One isoleucine, lying on a strand just ahead of a pair of glycines, stands out on a site otherwise rich in serine and threonine. It belongs to the target, a copper amine oxidase N-terminal domain-containing protein from an unclassified Paenibacillus. All structures and outcomes here are computed, and none has been measured experimentally.

Target sequence: MLNTRKWIIPLSIGGMIAAGAAGAYAASNLQTIQAYLNHGIAIEVNGAAFSAADNEGTKLPPITYEGSTYLPVRAVAEALKVPISYDEQQNKVSIGTGAGTESPPPAAGTNRDVRPAYLPPDLPLPADFKIVTSVDSSENGKKSFTFNYLSKESVDALGLLYKNYVKNKTFESGVQIVDSSGITITGVIDGVHGISIIGGESASSEGYTDILITWSEE

Starting binder, a 70-residue minibinder: MKKRERLLRAFGIMERHYRRLQRLLRRYEKRNKGKTKEGKEIEEWFKRQLKRFSKRMKKFYDYILRQLKQ

The predicted pose of the binder on its target:
Amino acid sequence: MLNTRKWIIPLSIGGMIAAGAAGAYAASNLQTIQAYLNHGIAIEVNGAAFSAADNEGTKLPPITYEGSTYLPVRAVAEALKVPISYDEQQNKVSIGTGAGTESPPPAAGTNRDVRPAYLPPDLPLPADFKIVTSVDSSENGKKSFTFNYLSKESVDALGLLYKNYVKNKTFESGVQIVDSSGITITGVIDGVHGISIIGGESASSEGYTDILITWSEE
Amino acid sequence: MKKRERLLRAFGIMERHYRRLQRLLRRYEKRNKGKTKEGKEIEEWFKRQLKRFSKRMKKFYDYILRQLKQ
């Protein structure tokens, strides 16, 4: 028989949270990620085999993250014989014509958020999702990921979105508490994955709904 | 599965996710040592999510009590 005494632990946990700083902005340019070195991808530049290395000759294998391949930008620019510069004061990399002069940052590439590959492919995200943080929360050989995003969709709209998602699944030991104050949807999806979806109005980004999703192997 | 067991199992899932985030924060604090602005922002993100989790867990616990009429 499970005992409601376990809830006492949340009260102790609540005491660990710093006093509520009103309006602390959650959005940051920093994101904690986990990615893979992918030694199996062959890269060619202008028809020739490409292998990036740092200034000391140490190989820099490609990185795979969320279905995309990432390469050292300087190595690629050098292989293409394209100018590249880094402005330390502005923390800005410039590539191509105008390197070393002021140019607009490539905002489209840095502002376009990509659906994380570790999320279930059918887990819905609103079209305007903006990633705050995505972390690997795996432990003891059990995979788990935590994903935080902002959207201008309302709490009610996103609550309905996720209620519909779990309705189309086998949702065991499931609870759905959705009201104007927030979203709590938790349970087991298709017998194999625990999910916790927490949402509410963002305290730091006015007009945004803040969604936190934790997915785990059970 | 009885209603009580089902509801408490669901609460256990939330609690497990909460505790994983707690452990991640502790590991991050050890590695970052609180030295950089960027590191402090990530620590504050963890603390905010733990606070949100705690609030939603309290609402869930109150929901369980109402369903079981203790």
């Amino acid at each position: 028989m499970l005992n409601t005494r376990k809830w006492i632990i949340p009260l102790s946990i609540g005491g660990m949270i710093a006093a509520g700083a009103a309006g602390a902005y959650a959005a940051s340019n920093l994101q904690t990620i986990q990615a893979y070195l992918n030694h199996g991808i062959a890269i060619e530049v202008n028809g020739a085999a490409f292998s990036a290395a740092d200034n000391e000759g140490t190989k820099l294998p490609p990185i795979t993250y969320e279905g995309s391949t990432y390469l050292p930008v300087r190595a690629v620019a050098e292989a293409l014989k394209v100018p590249i510069s880094y402005d330390e004061q502005q923390n800005k990399v410039s590539i191509g014509t105008g390197a070393g002069t002021e140019s607009p940052p490539p905002a489209a590439g840095t502002n376009r958020d990509v659906r994380p590959a570790y999320l279930p492919p059918d887990l819905p995200l609103p079209a305007d999702f903006k990633i705050v943080t995505s972390v690997d929360s795996s432990e003891n050989g059990k995979k788990s990921f935590t994903f935080n995003y902002l959207s201008k969709e309302s709490v009610d709209a996103l609550g309905l979105l996720y209620k519909n998602y779990v309705k189309n699944k086998t949702f065991e030991s499931g609870v759905q508490i959705v009201d104007s104050s927030g979203i709590t949807i938790t349970g087991v999806i298709d017998g194999v994955h625990g999910i916790s979806i927490i949402g509410g109005e963002s305290a730091s980004s006015e007009g945004y709904t803040d969604i936190l999703i934790t997915w785990s192997e059970e | 599965m009885k209603k009580r067991e089902r509801l408490l199992r669901a609460f256990g899932i939330m609690e497990r996710h909460y505790r994983r985030l707690q452990r991640l924060l502790r590991r991050y604090e050890k590695r970052n040592k609180g030295k950089t602005k960027e590191g402090k922002e990530i620590e504050e993100w963890f603390k905010r999510q733990l606070k949100r989790f705690s609030k939603r867990m309290k609402k869930f616990y109150d929901y369980i009590l109402r369903q079981l009429k203790q």

The binder lays two helices across the target's strands. That isoleucine, Ile198, meets the binder's Met14, Phe53 and Arg56, while the binder's His17 hydrogen-bonds to Ser196 and Ser216. Mutations are always in the binder, and each mutant is compared with the best design so far. Residues numbered above 70 are the target's; its lower-numbered ones are identified as they appear.

If the binder takes histidine in place of Glu38, valine in place of Lys51 and tyrosine in place of Gln70, predicted binding goes down. The first two sit on helix 2 and the third at the chain's end. None holds a steady target contact before or after, so although the pose shifts, the contacts leave the loss unexplained.

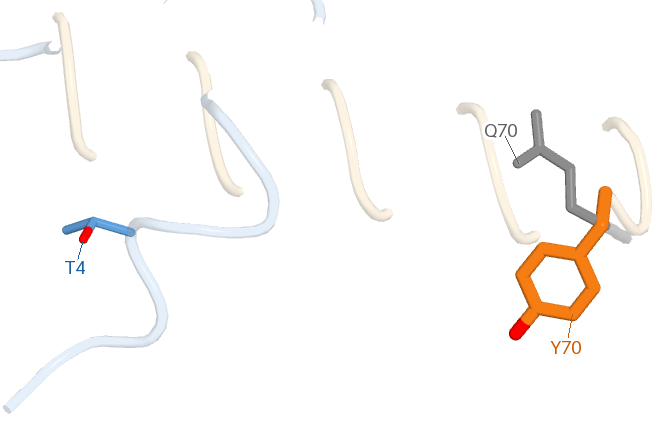
Tyrosine in place of Gln70 beside the target's Thr4, with the old side chain gray, the new one orange and target residues blue. Dashes in these pictures mark polar contacts in a single prediction; the description keeps to bonds found in a majority of the models.

The mutant with tyrosine in place of Arg6, isoleucine in place of Arg19 and phenylalanine in place of Arg56 is predicted to lose much of its affinity. No reliable pose emerges. Arg6 rests on Ser173 and Arg19 has no steady partner, but Arg56 lies against Gly182 and Ile198 and hydrogen-bonds to Thr184. Phenylalanine cannot make that bond, which makes it a plausible but unproven culprit.

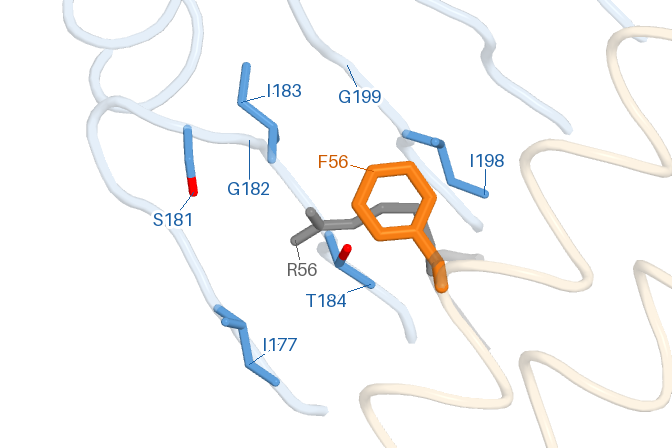
Phenylalanine in place of Arg56, with the target's Gly182, Thr184 and Ile198.

Predicted binding with glutamate in place of Arg9, lysine in place of Arg20 and phenylalanine in place of Tyr61 is impaired. Locally things look favorable: Glu9 adds a hydrogen bond to Ser173, and Lys20 trades a bond to Ser144 for one to the Ser137 backbone and a salt bridge with Glu139. Position 61 stays uninvolved. However, the pose moves and the binder's Trp45 leaves Leu212, so the new polar contacts may not repay the rearrangement.

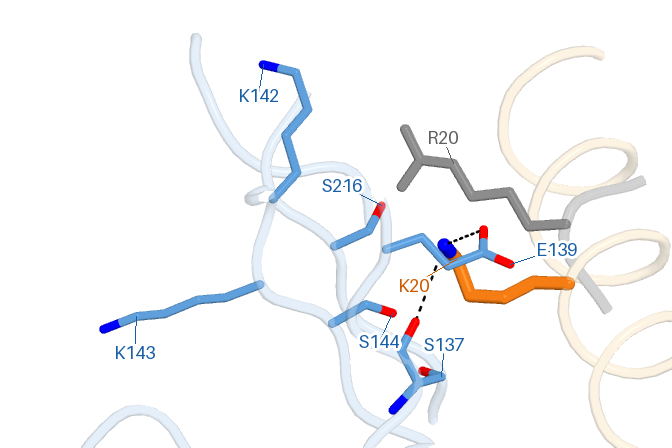
Lysine in place of Arg20, with the target's Ser137, Glu139 and Ser144.

With methionine in place of Arg6, serine in place of Glu38 and glutamate in place of Gln70, predicted binding falls. Methionine rests on Ser173 just as arginine does, and the other two positions still lack steady partners. The pose shifts, but no contact accounts for the result, and the starting design remains the best so far.

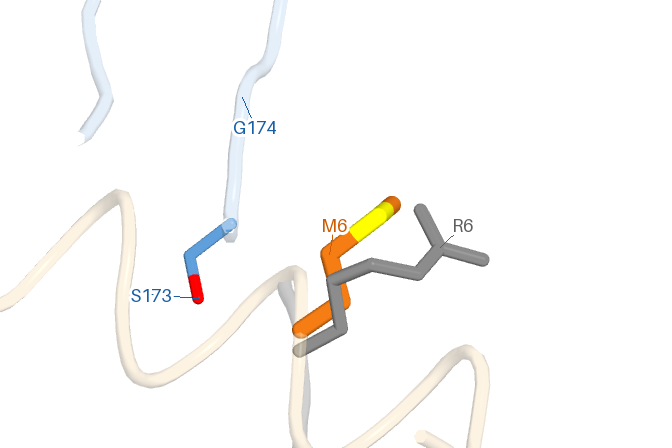
Methionine in place of Arg6 near the target's Ser173 and Gly174, with the old binder superimposed on the new pose.

If we put tyrosine in place of Phe11, phenylalanine in place of Tyr18 and valine in place of Gln49, predicted binding goes up, and this becomes the best design so far. Neither helix 1 aromatic steadily touches the target. Val49 keeps glutamine's contact with Leu212, and a nonpolar side chain probably suits that leucine better, though the mutations are not tested separately. As the pose adjusts, the binder's Arg52 gains Ile198 and its Trp45 loses Leu212.

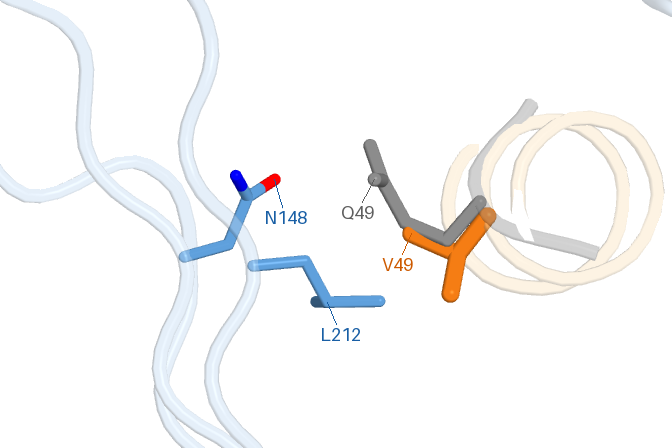
Valine in place of Gln49, with the target's Asn148 and Leu212.

The mutant with tyrosine in place of Phe53, arginine in place of Met57 and tryptophan in place of Tyr61 is expected to keep about the same affinity, and is not carried forward. Tyr53 retains Ile198 and Leu212, reaches Ser196 and hydrogen-bonds to Thr214, while positions 57 and 61 have no steady partners. The binder's Lys59 loses its bond to Ser181 as the pose shifts, perhaps offsetting the gain.

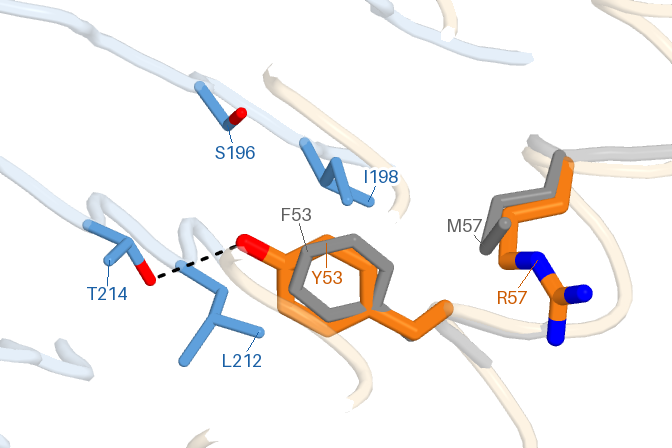
Tyrosine in place of Phe53 and arginine in place of Met57, with the target's Ser196, Ile198, Leu212 and Thr214 and the old binder superimposed on the new pose.

Predicted binding with methionine in place of Arg4, serine in place of Leu24 and serine in place of Arg56 is severely impaired. Position 4 has no steady contact either way. Ser24 only grazes Val135 and Ser137, where leucine packs, and Ser56 keeps Ile198 but gives up Gly182, Ile183 and the bond to Thr184. Serine seems too short at both sites, and neighboring helix 2 contacts also fall away.

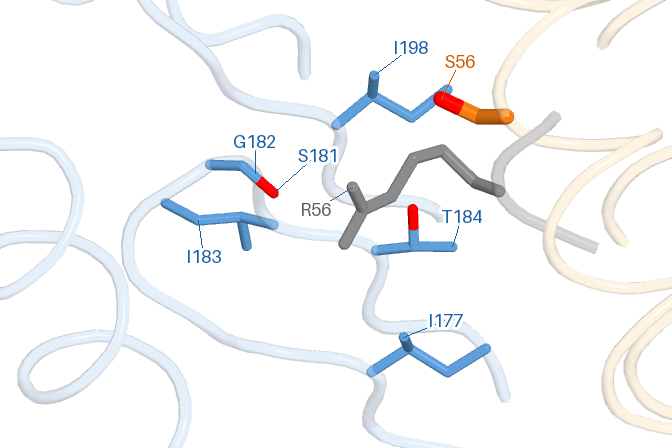
Serine in place of Arg56, with the target's Gly182, Ile183, Thr184 and Ile198.

With tryptophan in place of Leu7 and serine in place of Arg19, predicted binding falls sharply. Position 19 has no steady partner before or after. The binder's new tryptophan packs against Val175, which leucine only brushes, but the pose shifts, its Tyr63 loses that same valine and its Met14 loses Ile198. The big ring may be displacing more useful contacts.

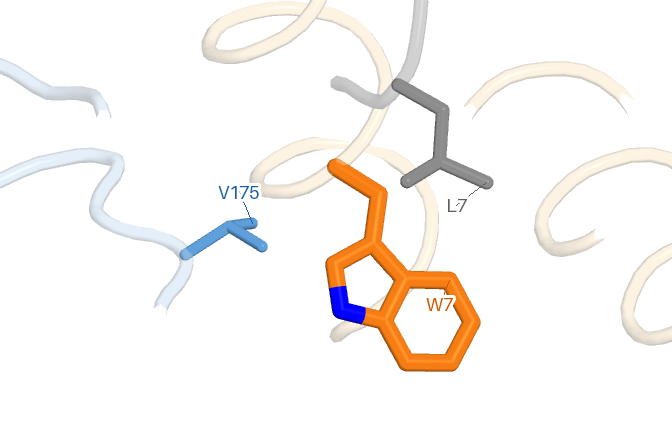
Tryptophan in place of Leu7, with the target's Val175.

If the binder takes alanine in place of Met14, leucine in place of Ile42 and aspartate in place of Lys47, predicted binding goes up, giving a new best design so far. Ala14 surrenders methionine's packing on Thr184 and Ile198 and just brushes Thr186 and Ser196. Position 42 exchanges the target's Tyr25 for light contact with Thr133 and Val135.

Where lysine has no steady partner, Asp47 forms a salt bridge with the target's Arg5 and a hydrogen bond with its Trp7. The binder's Tyr11 and Glu15 also pick up the target's Leu11 and Ser12. The charge reversal plausibly helps secure this N-terminal segment, though it cannot be credited alone.

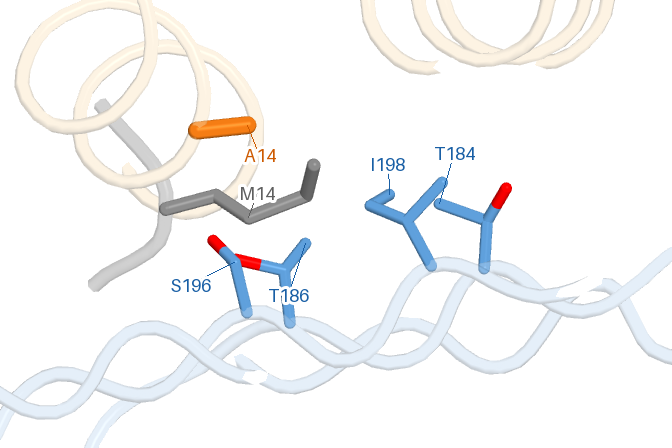
Alanine in place of Met14, with the target's Thr184, Thr186, Ser196 and Ile198.

The mutant with phenylalanine in place of Leu8, alanine in place of Arg9 and phenylalanine in place of Tyr11 is predicted to lose affinity. Phe8 drops leucine's faint contact with the target's Ile13, and Ala9 cannot hydrogen-bond to Ser173. Tyr11 bonds to the backbone of the target's Leu11 and packs on its Leu11 and Ile13; phenylalanine does neither, suggesting that the hydroxyl now matters. New packing on the target's Trp7 apparently fails to compensate.

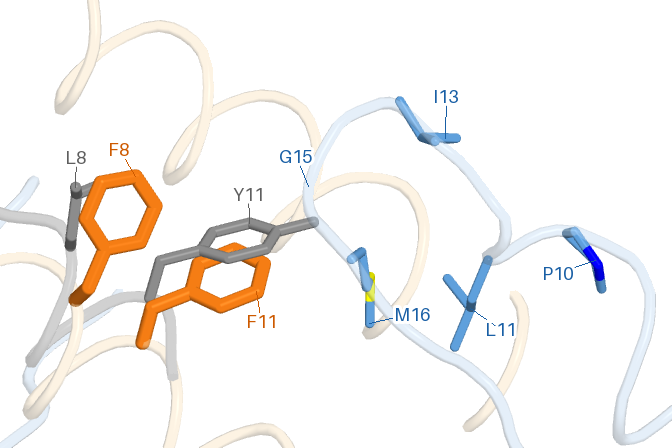
Phenylalanine in place of both Tyr11 and Leu8, with the target's Pro10, Leu11 and Ile13.

Predicted binding with phenylalanine in place of Leu24, lysine in place of Arg27 and phenylalanine in place of Leu50 is impaired. Phe24 keeps Val135 but loses Ser137, Lys27 merely approaches Glu139, and Phe50 meets the target's Trp7 as leucine does. The rigid rings may push the binder out of position, since its His17 stops packing on Ser196 and its hold on the target's Leu11 and Ser12 loosens.

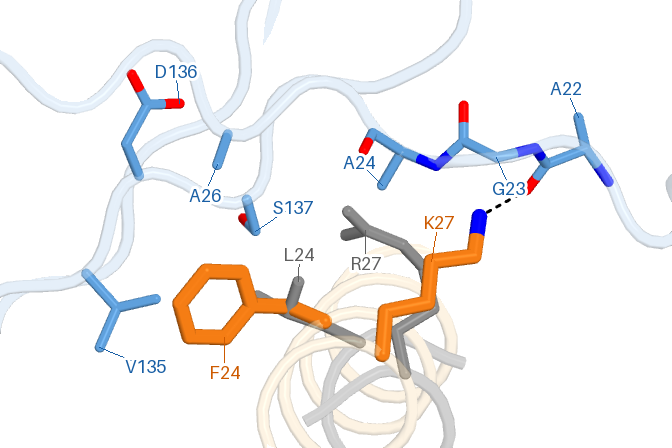
Phenylalanine in place of Leu24 and lysine in place of Arg27, with the target's Val135, Asp136 and Ser137.

With glycine in place of Leu7, lysine in place of Glu29 and isoleucine in place of Leu50, predicted binding falls. Position 7 only skims Val175 either way. Lys29 forfeits glutamate's salt bridge with the target's Arg5, and Ile50 loses leucine's packing on the target's Trp7. Both losses plausibly weaken the grip on the N-terminal segment, and glycine may also destabilize helix 1.

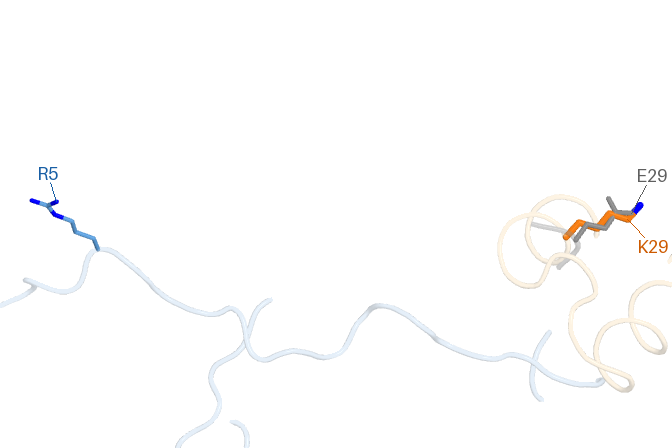
Lysine in place of Glu29, with the target's Arg5.

If we put threonine in place of Ser54, isoleucine in place of Lys58 and threonine in place of Tyr63, predicted binding goes down steeply. Position 54 moves its hydrogen bond from the backbone of the target's Ile8 to that of its Trp7, and position 58 grazes the target's Pro10 instead of Ile8. Thr63 keeps Ile177 but loses Val175. Helix 1 also sheds contacts with the target's Pro10 and Leu11, so the damage may be spread over both surfaces.

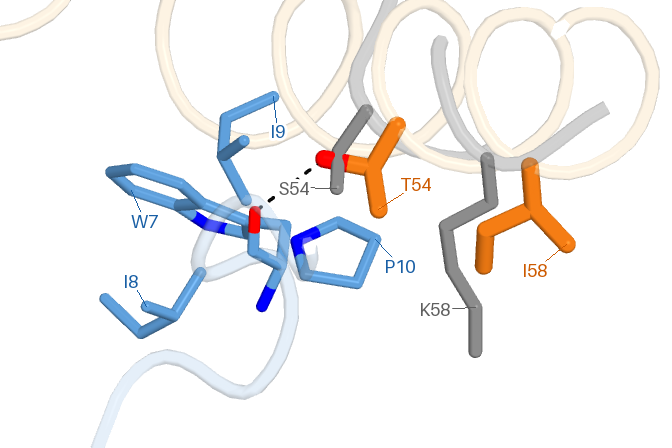
Threonine in place of Ser54 and isoleucine in place of Lys58, with the target's Trp7, Ile8, Ile9 and Pro10.

The mutant with asparagine in place of Gly12 and tryptophan in place of Tyr63 is predicted to suffer a large loss of affinity. Position 12 has no steady partner, and Trp63 covers Val175 and Ile177 just as tyrosine does, so the local contacts explain little. The pose shifts, however, and helix 1 loses backbone hydrogen bonds to the target's Gly174 and Leu11.

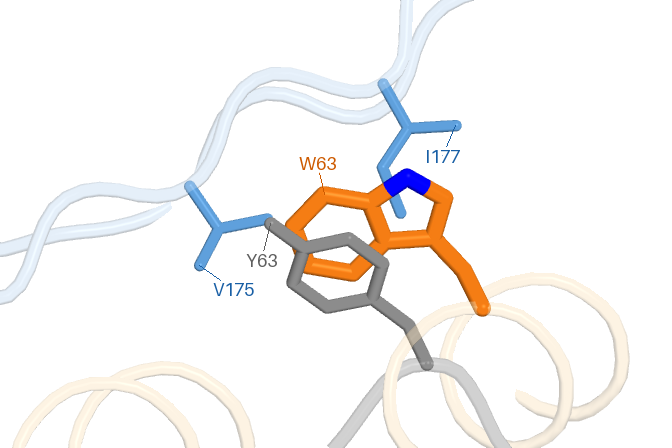
Tryptophan in place of Tyr63, with the target's Val175 and Ile177.

Predicted binding with methionine in place of Leu24 and leucine in place of Phe60 is improved, and both mutations are kept. The partners are unchanged: Val135 and Ser137 for position 24, and Val175, Ile177 and Thr186 for position 60. The flexible methionine and smaller leucine may let the helices settle closer, as the binder's Ala10 gains a backbone hydrogen bond to Thr186 and its Ala14 packs there. Its Leu8 also reaches the target's Ile17, while bonds to Gly174 and Ser144 are lost.

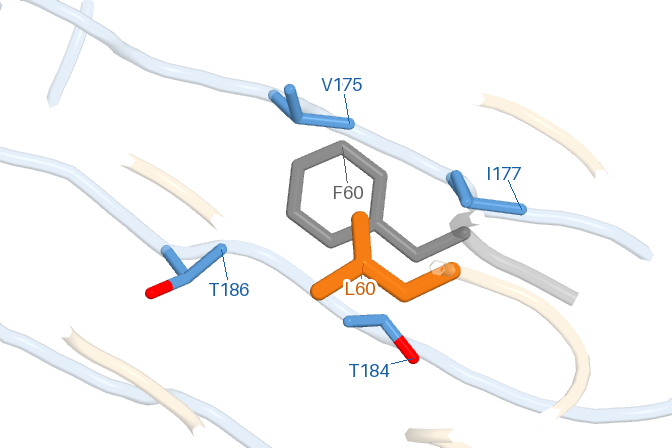
Leucine in place of Phe60, with the target's Val175, Ile177, Thr184 and Thr186.

This mutant is the best overall, with a confidently modelled interface and far better predicted binding than the start. It carries Tyr11, Ala14, Phe18, Met24, Leu42, Asp47, Val49 and Leu60.

Final sequence: MKKRERLLRAYGIAERHFRRLQRMLRRYEKRNKGKTKEGKELEEWFDRVLKRFSKRMKKLYDYILRQLKQ

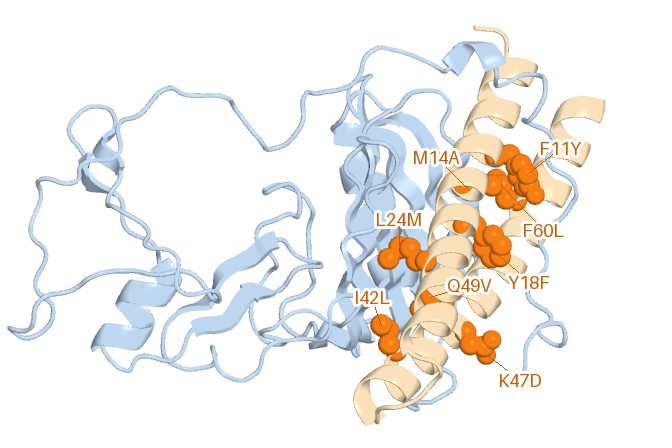
The whole final complex, with the target pale blue, the binder pale orange and side chains that differ from the start as orange spheres.

On the target's strands, the predictions favor moderately sized nonpolar side chains: the binder's Met24 on Val135, Val49 on Leu212 and Leu60 between Val175 and Ile177, with small alanines at positions 10 and 14 against Thr186. Position 53 takes phenylalanine or, apparently, tyrosine over Ile198, and position 63 does best as tyrosine. Long, polar Arg56 reaches Thr184 and the nearby backbone. The binder's His17 and Trp45, never mutated, hydrogen-bond to Ser196 and Asn148 respectively, and its Arg16, Arg20 and Arg23 pair with Glu218 and Glu139.

For the target's N-terminal segment, the predictions favor acids at binder positions 29 and 47 facing Arg5, leucine at 50 and serine at 54 beside Trp7, and tyrosine at 11 against the target's Ile13. They disfavor replacing the binder's Arg56 or Tyr63, putting serine or phenylalanine at 24, and putting tryptophan or glycine at 7. Because the mutations always come in groups, each preference is an inference, and a new contact is best judged alongside whatever it displaces.